# Nanobody variants against a DUF1653 domain-containing protein

Target, a DUF1653 domain-containing protein from the Microgenomates group: MAHISREELLERLQAATAVVTVGKYYKHTKSGGRYKVLGLGIDEKAEKVQVQYQEIDHDPPITWHRHFDGEDGWITPTEIDGKPAPRFTFIGDSV

Starting nanobody, numbered sequentially rather than by an antibody scheme: EVQLVESGGGLVQPGGSLRLSCAASGSIDIILYSAWYRQAPGKGRELVAGIDIYGDTDYADSVKGRFTISRDNAKNTLYLQMNSLRPEDTAVYYCAFFIYSPGLGSHPYYWGQGTLVTVSS

Predicted starting complex, target first:
């Protein structure tokens, strides 16, 4: 695998900030779960942008991480009833 | 609104090649993911190849090494180079663009009308 430069990782991180907004709320399409995005960062070993998001409907809440792109990534389509669909949808500034 | 128009389909013999194009028009914000899907008669629509916002590609196992997806960002055009075509590649091919549109609360999916590829002697 080619090593991704620090400059490219920063560019990828910056592109993700245009799509996923820290502090905003999103719904996971398949489960219907609602989440607040807490941060964006880099998974060091995978060299991939990672989204940190926290449950809003459970106590205590779990904080999850997933890659922004790639297999099962934040922007990578999911499948609902055999048809592709957005994996997460924006639901607002508050819930 | 975004409209997608596929072209380049047709009848080709096994072992032949075709190049599909998908031109997007309208208000194009941020393209998160773009892909080719195909649907054979009586079957579901399946992913053939995709390319994401970073330019990283993925392919269905059945087409790896034979098909190449590419994108011209200046023209908002997605391509599929199909080589070494087989009868089982016969299908209607659809392009799809997943476009981020601020303020909509979702990532709209846009689909083309499809272009038929028939691989037969």

All structures and binding effects here are computed, not measured, and may be mistaken.

## Phe98→Ile

Phe98, in the nanobody's CDR3, makes only light contact with target Ile75 and Pro77. Replacing it with isoleucine is predicted to destabilize the complex severely, and no reliable binding mode emerges. Such faint contacts do not explain the loss, though the ring may help support CDR3. The starting design remains the running best.

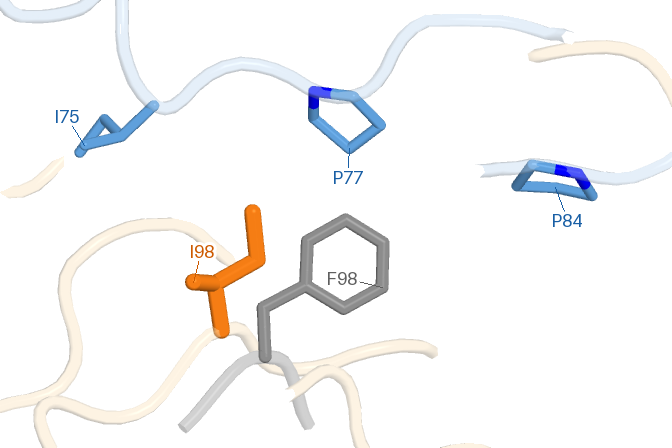
Phe98→Ile near target Ile75, Pro77 and Pro84, with the old side chain gray, the new one orange and target residues blue. Dashes in these pictures mark polar contacts in a single prediction; the text goes by what most predictions agree on, which may be fewer bonds.

## Tyr33→Asp + Gly105→Ala + Tyr109→Ser

Tyr33 in CDR1 rests on target Pro77. In CDR3, Gly105 forms a backbone hydrogen bond with target Phe90, and Tyr109 covers Pro77, Pro84 and Ala85. This mutant is predicted to impair binding greatly and is discarded. Its position on the target is uncertain. Stripping both rings from a proline-rich surface may be costly, but no single change can be blamed.

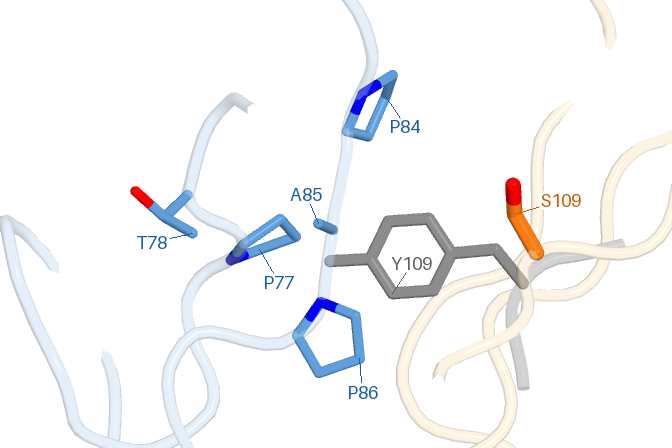
Tyr109→Ser beside target Pro77, Pro84, Ala85 and Pro86.

## Tyr54→Arg

Tyr54 in CDR2 lies against target Arg12, Phe68 and Asp69 and hydrogen-bonds to the Arg12 backbone. Arginine here is predicted to destabilize the complex sharply, leaving no dependable arrangement and the running best unchanged. It probably suits nonpolar Phe68 poorly and brings positive charge too near Arg12.

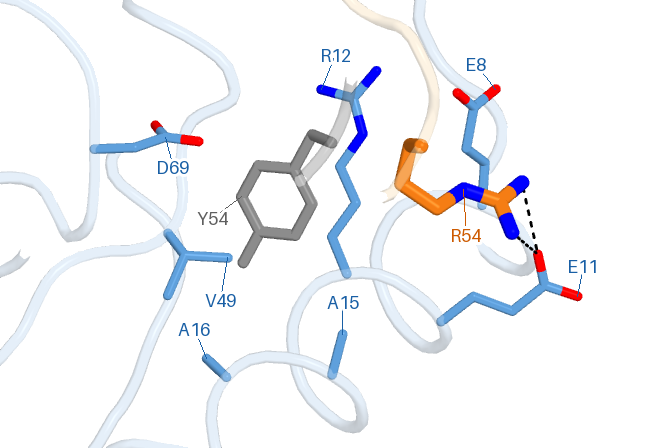
Tyr54→Arg among target Arg12, Ala15, Val49 and Asp69.

## Tyr109→Phe

This change removes the hydroxyl from the CDR3 ring that covers target Pro77, Pro84 and Ala85. It is predicted to improve binding and becomes the running best. Phe109 keeps those neighbors and also reaches Pro86. Proline and alanine side chains offer no hydrogen-bond partner, so a wholly nonpolar side chain probably fits more comfortably.

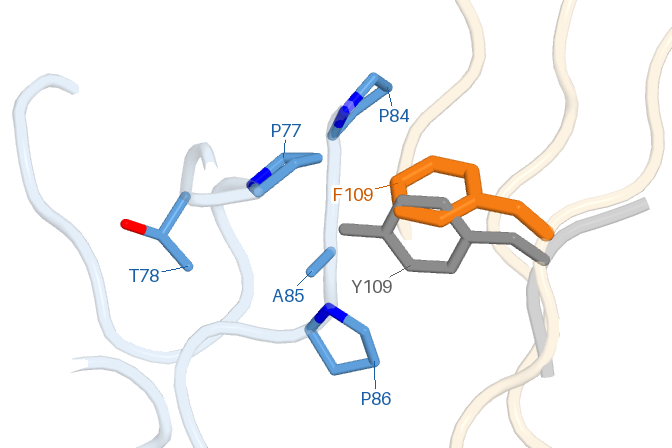
Tyr109→Phe against target Pro77, Pro84, Ala85 and Pro86.

## Leu32→Tyr + Phe98→Tyr + Tyr100→Phe

Leu32 in CDR1 touches target Val19 and Ile75. In CDR3, Phe98 now meets target Pro86, and Tyr100 leans on Val19. A large predicted destabilization rules this mutant out, and it has no well-defined placement. Extra bulk at 32 or a buried hydroxyl at 98 could be responsible, but the changes are not separated.

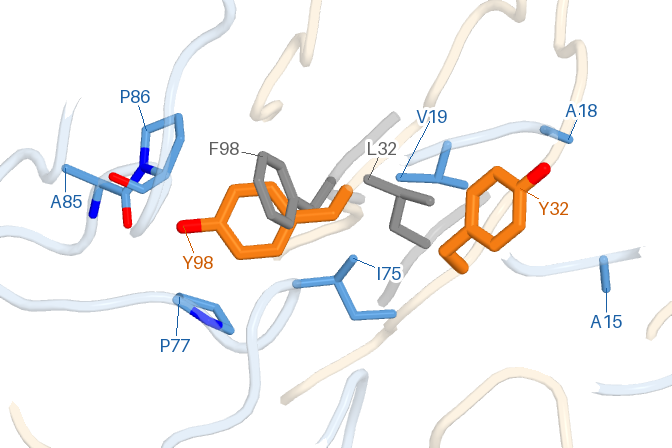
Leu32→Tyr and Phe98→Tyr near target Val19, Ile75, Pro77 and Pro86.

## Gly105→Arg + His107→Ser

In the running best, these CDR3 residues only graze the target, Gly105 at Phe90 and His107 at Pro86. The pair of changes is predicted to stabilize the complex and is carried forward.

Arg105 lies along target Phe90 and forms a salt bridge with Asp93, despite the like charge of nearby Lys24. Ser107 still just brushes Pro86, while nanobody Ile30 and Phe98 gain contact with target Val19 and Ile75, respectively. Arginine's long chain and charged tip plausibly suit an aromatic ring beside an acid, although serine may share the credit.

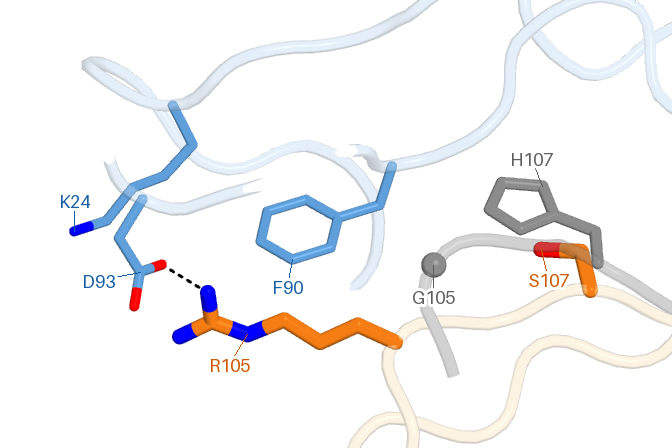
Gly105→Arg and His107→Ser, with the designs superimposed and target Lys24, Phe90 and Asp93 drawn.

## Leu32→Tyr + Tyr54→Glu + Arg105→Lys

Leu32 touches target Val19 and Ile75, Tyr54 sits against Arg12, Phe68 and Asp69, and Arg105 engages Phe90 and Asp93. Together the changes are predicted to impair binding heavily, so none is kept. No trustworthy complex is obtained. Glutamate might be repelled by target Asp69, but the other changes also disturb established contacts.

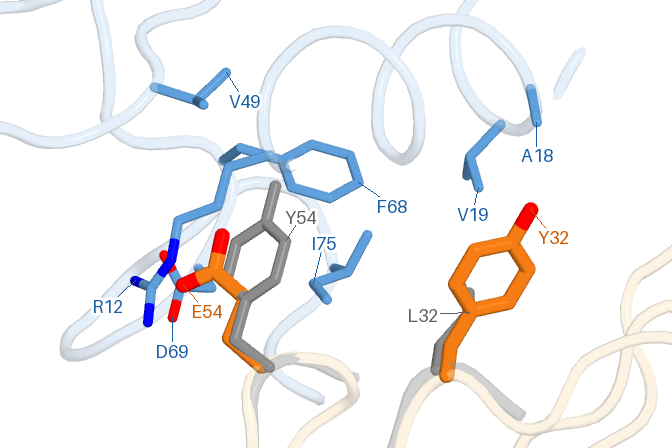
Tyr54→Glu and Leu32→Tyr, overlaid on the earlier pose with target Arg12, Val19, Phe68, Asp69 and Ile75.

## Tyr54→Ser + Phe109→Met

Here two rings are replaced: Tyr54, against target Arg12, Phe68 and Asp69, and Phe109, across Pro77, Pro84, Ala85 and Pro86. The mutant is predicted to destabilize the complex, and the running best stands.

Ser54 hydrogen-bonds to Asp69 but leaves Arg12 and Phe68, while Met109 retains only Pro84. In CDR2, Asp52 gains a hydrogen bond to the target's Gly70 backbone and Asp56 a salt bridge to its Lys48. These polar gains apparently fail to repay the lost nonpolar contact, though the cost cannot be assigned to either position.

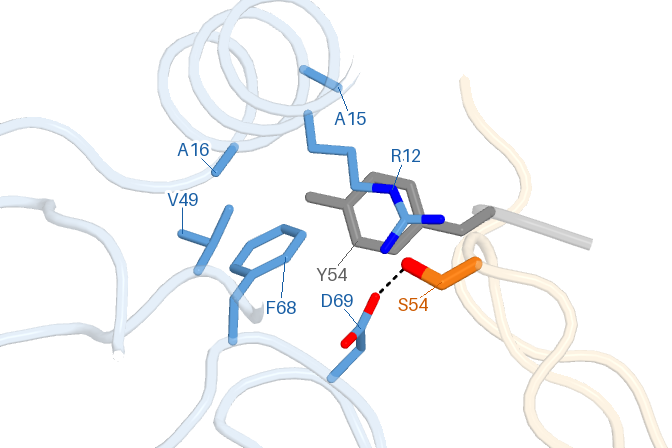
Tyr54→Ser near target Arg12, Phe68 and Asp69.

## Ile30→Leu + Tyr33→Gly + Asp56→Ser

In CDR1, Ile30 contacts target Val19 and Tyr33 contacts Pro77. Asp56 in CDR2 pairs with target Arg12, close to the like-charged Asp69. These changes are predicted to impair binding severely and are dropped. The model cannot place the nanobody with any certainty. Losing a ring and a salt bridge at once is a plausible cause.

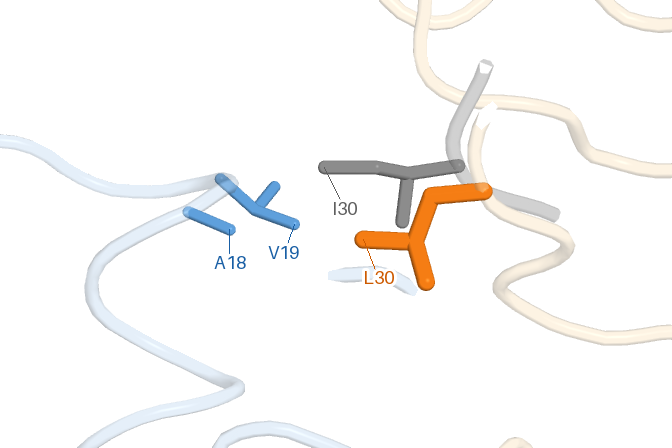
Ile30→Leu beside target Ala18 and Val19.

## Tyr100→Gly

This change deletes the CDR3 side chain that leans on target Val19. Predicted binding is essentially unchanged, and the running best keeps its tyrosine. Gly100 makes no lasting contact, but nanobody Gly103 gains backbone hydrogen bonds with target Ala18 and Val19, and Phe98 shifts from Ile75 to Pro77. The loop seems to compensate by rearranging.

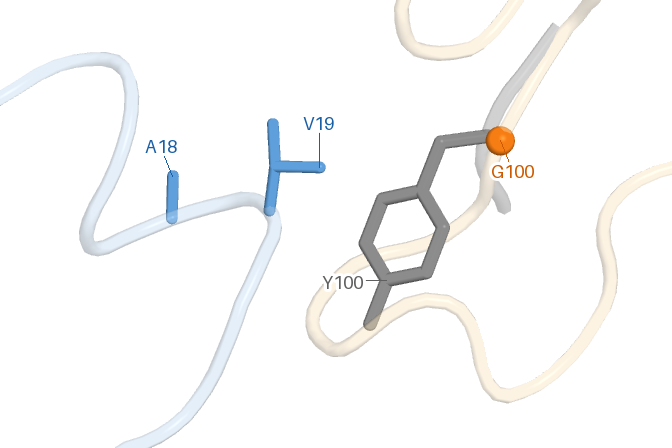
Tyr100→Gly beside target Ala18 and Val19.

## Ile53→Leu + Tyr54→Leu + Ser106→His

In CDR2, Ile53 touches target Ile75, and Tyr54 touches Arg12, Phe68 and Asp69. Ser106 in CDR3 has no persistent partner. The combination is predicted to improve binding and becomes the running best.

Leu53 contacts Phe68, and Leu54 keeps the tyrosine's neighbors without its hydrogen bond. His106 stays clear of the target. Nanobody Asp52 hydrogen-bonds to the Gly70 backbone, while Asp56 rests on Gly70 and pairs with Lys48. The leucines may seat CDR2 better around Phe68, suggesting that position 54 needs nonpolar bulk more than a ring.

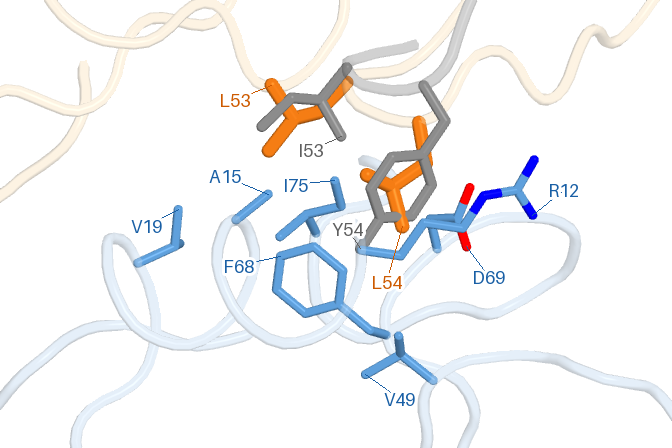
Tyr54→Leu and Ile53→Leu among target Arg12, Phe68, Asp69 and Ile75.

## Tyr100→Phe + Phe109→Ala

Tyr100 contacts target Val19, while Phe109 spans Pro77, Pro84, Ala85 and Pro86. The predicted stability of the complex hardly moves, and neither change is retained. Phe100 still meets Val19, but Ala109 loses steady contact. Nanobody Phe98 picks up Pro84 and Ala85, which may explain why the ring at 109 can be spared.

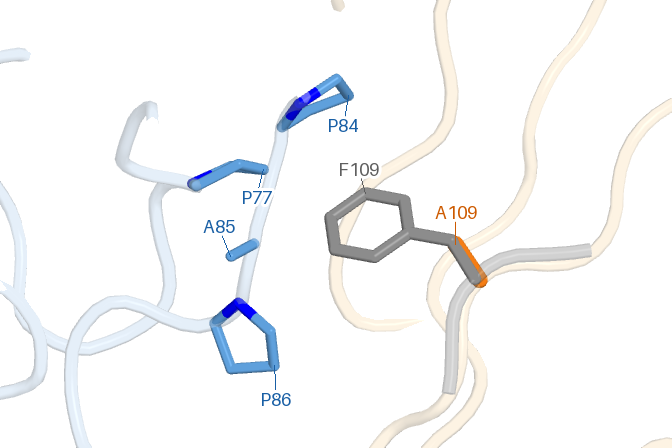
Phe109→Ala near target Pro77, Pro84, Ala85 and Pro86.

## Ser107→Ala + Phe109→Leu

Ser107 skims target Pro86, at the edge of the proline-rich patch covered by Phe109. This mutant is predicted to stabilize the complex and takes over as the running best. Ala107 remains peripheral, Leu109 contacts only Pro84, and Phe98 again extends to Pro84 and Ala85. Leucine may leave room for that ring while supplying nonpolar contact of its own, though alanine could also contribute.

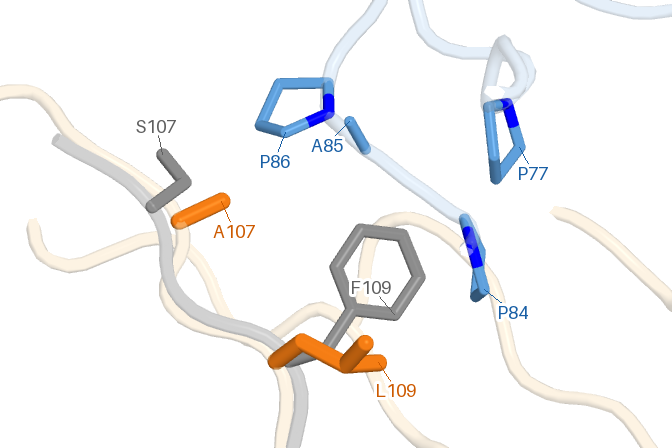
Phe109→Leu and Ser107→Ala near target Pro77, Pro84, Ala85 and Pro86.

## Leu53→Ile

Leu53 rests against target Phe68, and this change restores the starting residue. It is predicted to impair binding, so leucine stays. Ile53 still reaches Phe68, but nanobody Ile30 loses target Val19, Leu32 loses Ile75, and Asp52 loses its bond to Gly70. The residues are isomers, so shape is the likely cause: branching nearer the backbone may displace both CDR1 and CDR2.

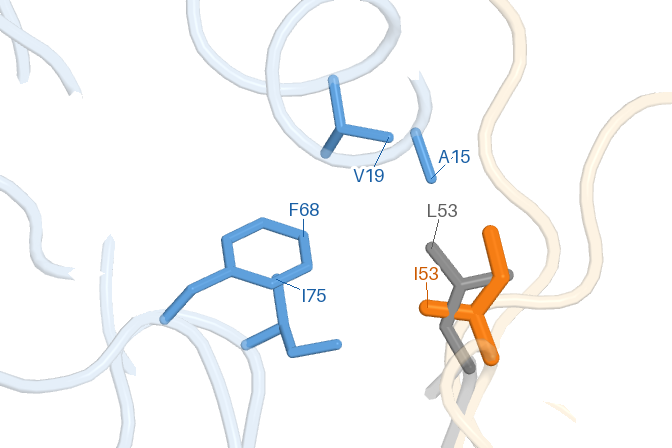
Leu53→Ile near target Val19, Phe68 and Ile75.

## Leu32→Asp + Phe98→Tyr

Leu32 contacts target Val19 and Ile75, and Phe98 now spans Pro77, Pro84, Ala85 and Pro86. The mutant is predicted to destabilize the complex greatly and is set aside. The nanobody binds differently in the model, with Asp32 hydrogen-bonded to target Thr89 and the Phe90 backbone, and Tyr98 against Phe90. Adding polar groups at both nonpolar patches probably disfavors the original arrangement.

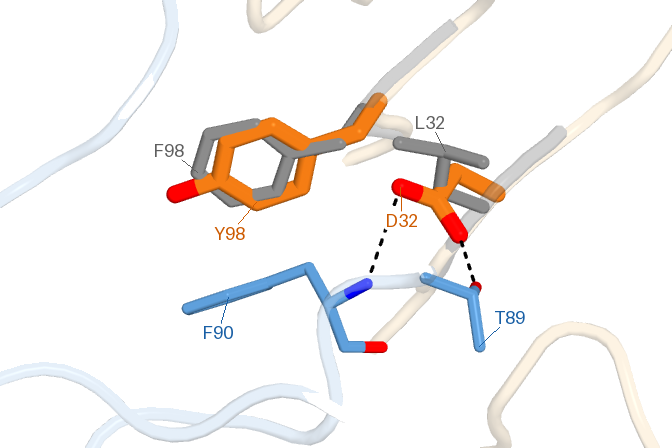
Phe98→Tyr and Leu32→Asp, with the designs superimposed and target Thr89 and Phe90 drawn.

## Asp56→Lys + Tyr100→Phe + Arg105→Lys

Asp56 pairs with target Lys48, Tyr100 touches Val19, and Arg105 engages Phe90 and Asp93. The changes are predicted to impair binding drastically, and the running best holds. No credible binding mode is found. Reversing the charge opposite Lys48 is a likely culprit, and lysine may substitute poorly for arginine. Phe100, tolerated in an earlier mutant, is less suspect.

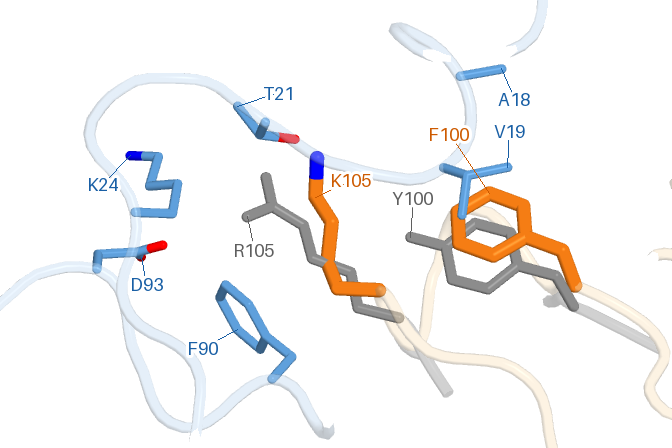
Arg105→Lys and Tyr100→Phe near target Val19, Lys24, Phe90 and Asp93.

## The final design

The best design overall carries Ile53→Leu + Tyr54→Leu + Gly105→Arg + Ser106→His + His107→Ala + Tyr109→Leu. It is predicted to bind far better than the starting nanobody, through a confidently modelled interface.

Final sequence: EVQLVESGGGLVQPGGSLRLSCAASGSIDIILYSAWYRQAPGKGRELVAGIDLLGDTDYADSVKGRFTISRDNAKNTLYLQMNSLRPEDTAVYYCAFFIYSPGLRHAPLYWGQGTLVTVSS

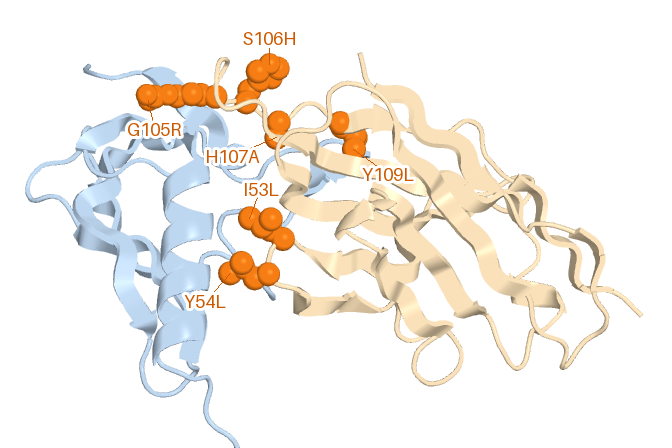
The final complex, with the target pale blue, the nanobody pale orange and side chains that differ from the start as orange spheres.

## What this target wants

The predictions favor nonpolar cover for the target's proline-rich patch, from Pro77 to Pro84, Ala85 and Pro86. Nanobody Phe98 is central, supported by Tyr33, Leu109 and framework residues Tyr37 and Trp111. Ile30 and Leu32 cover target Val19, with Leu32 also reaching Ile75. Around target Phe68, leucine is preferred to isoleucine at 53, and a sizable nonpolar residue suits 54.

Polar contacts complete the predicted interface: nanobody Asp52 to the target's Gly70 backbone, Asp56 to Lys48, and Arg105 to Asp93 beside Phe90. Position 100 is forgiving, and 106 and 107 make little or no contact.

The predictions argue most directly against isoleucine at 98 and arginine at 54. Judging only from combined changes, they also discourage tyrosine at 98, bulky or charged residues at 32, small or acidic residues at 33 and 54, loss of the acid at 56, and lysine at 105.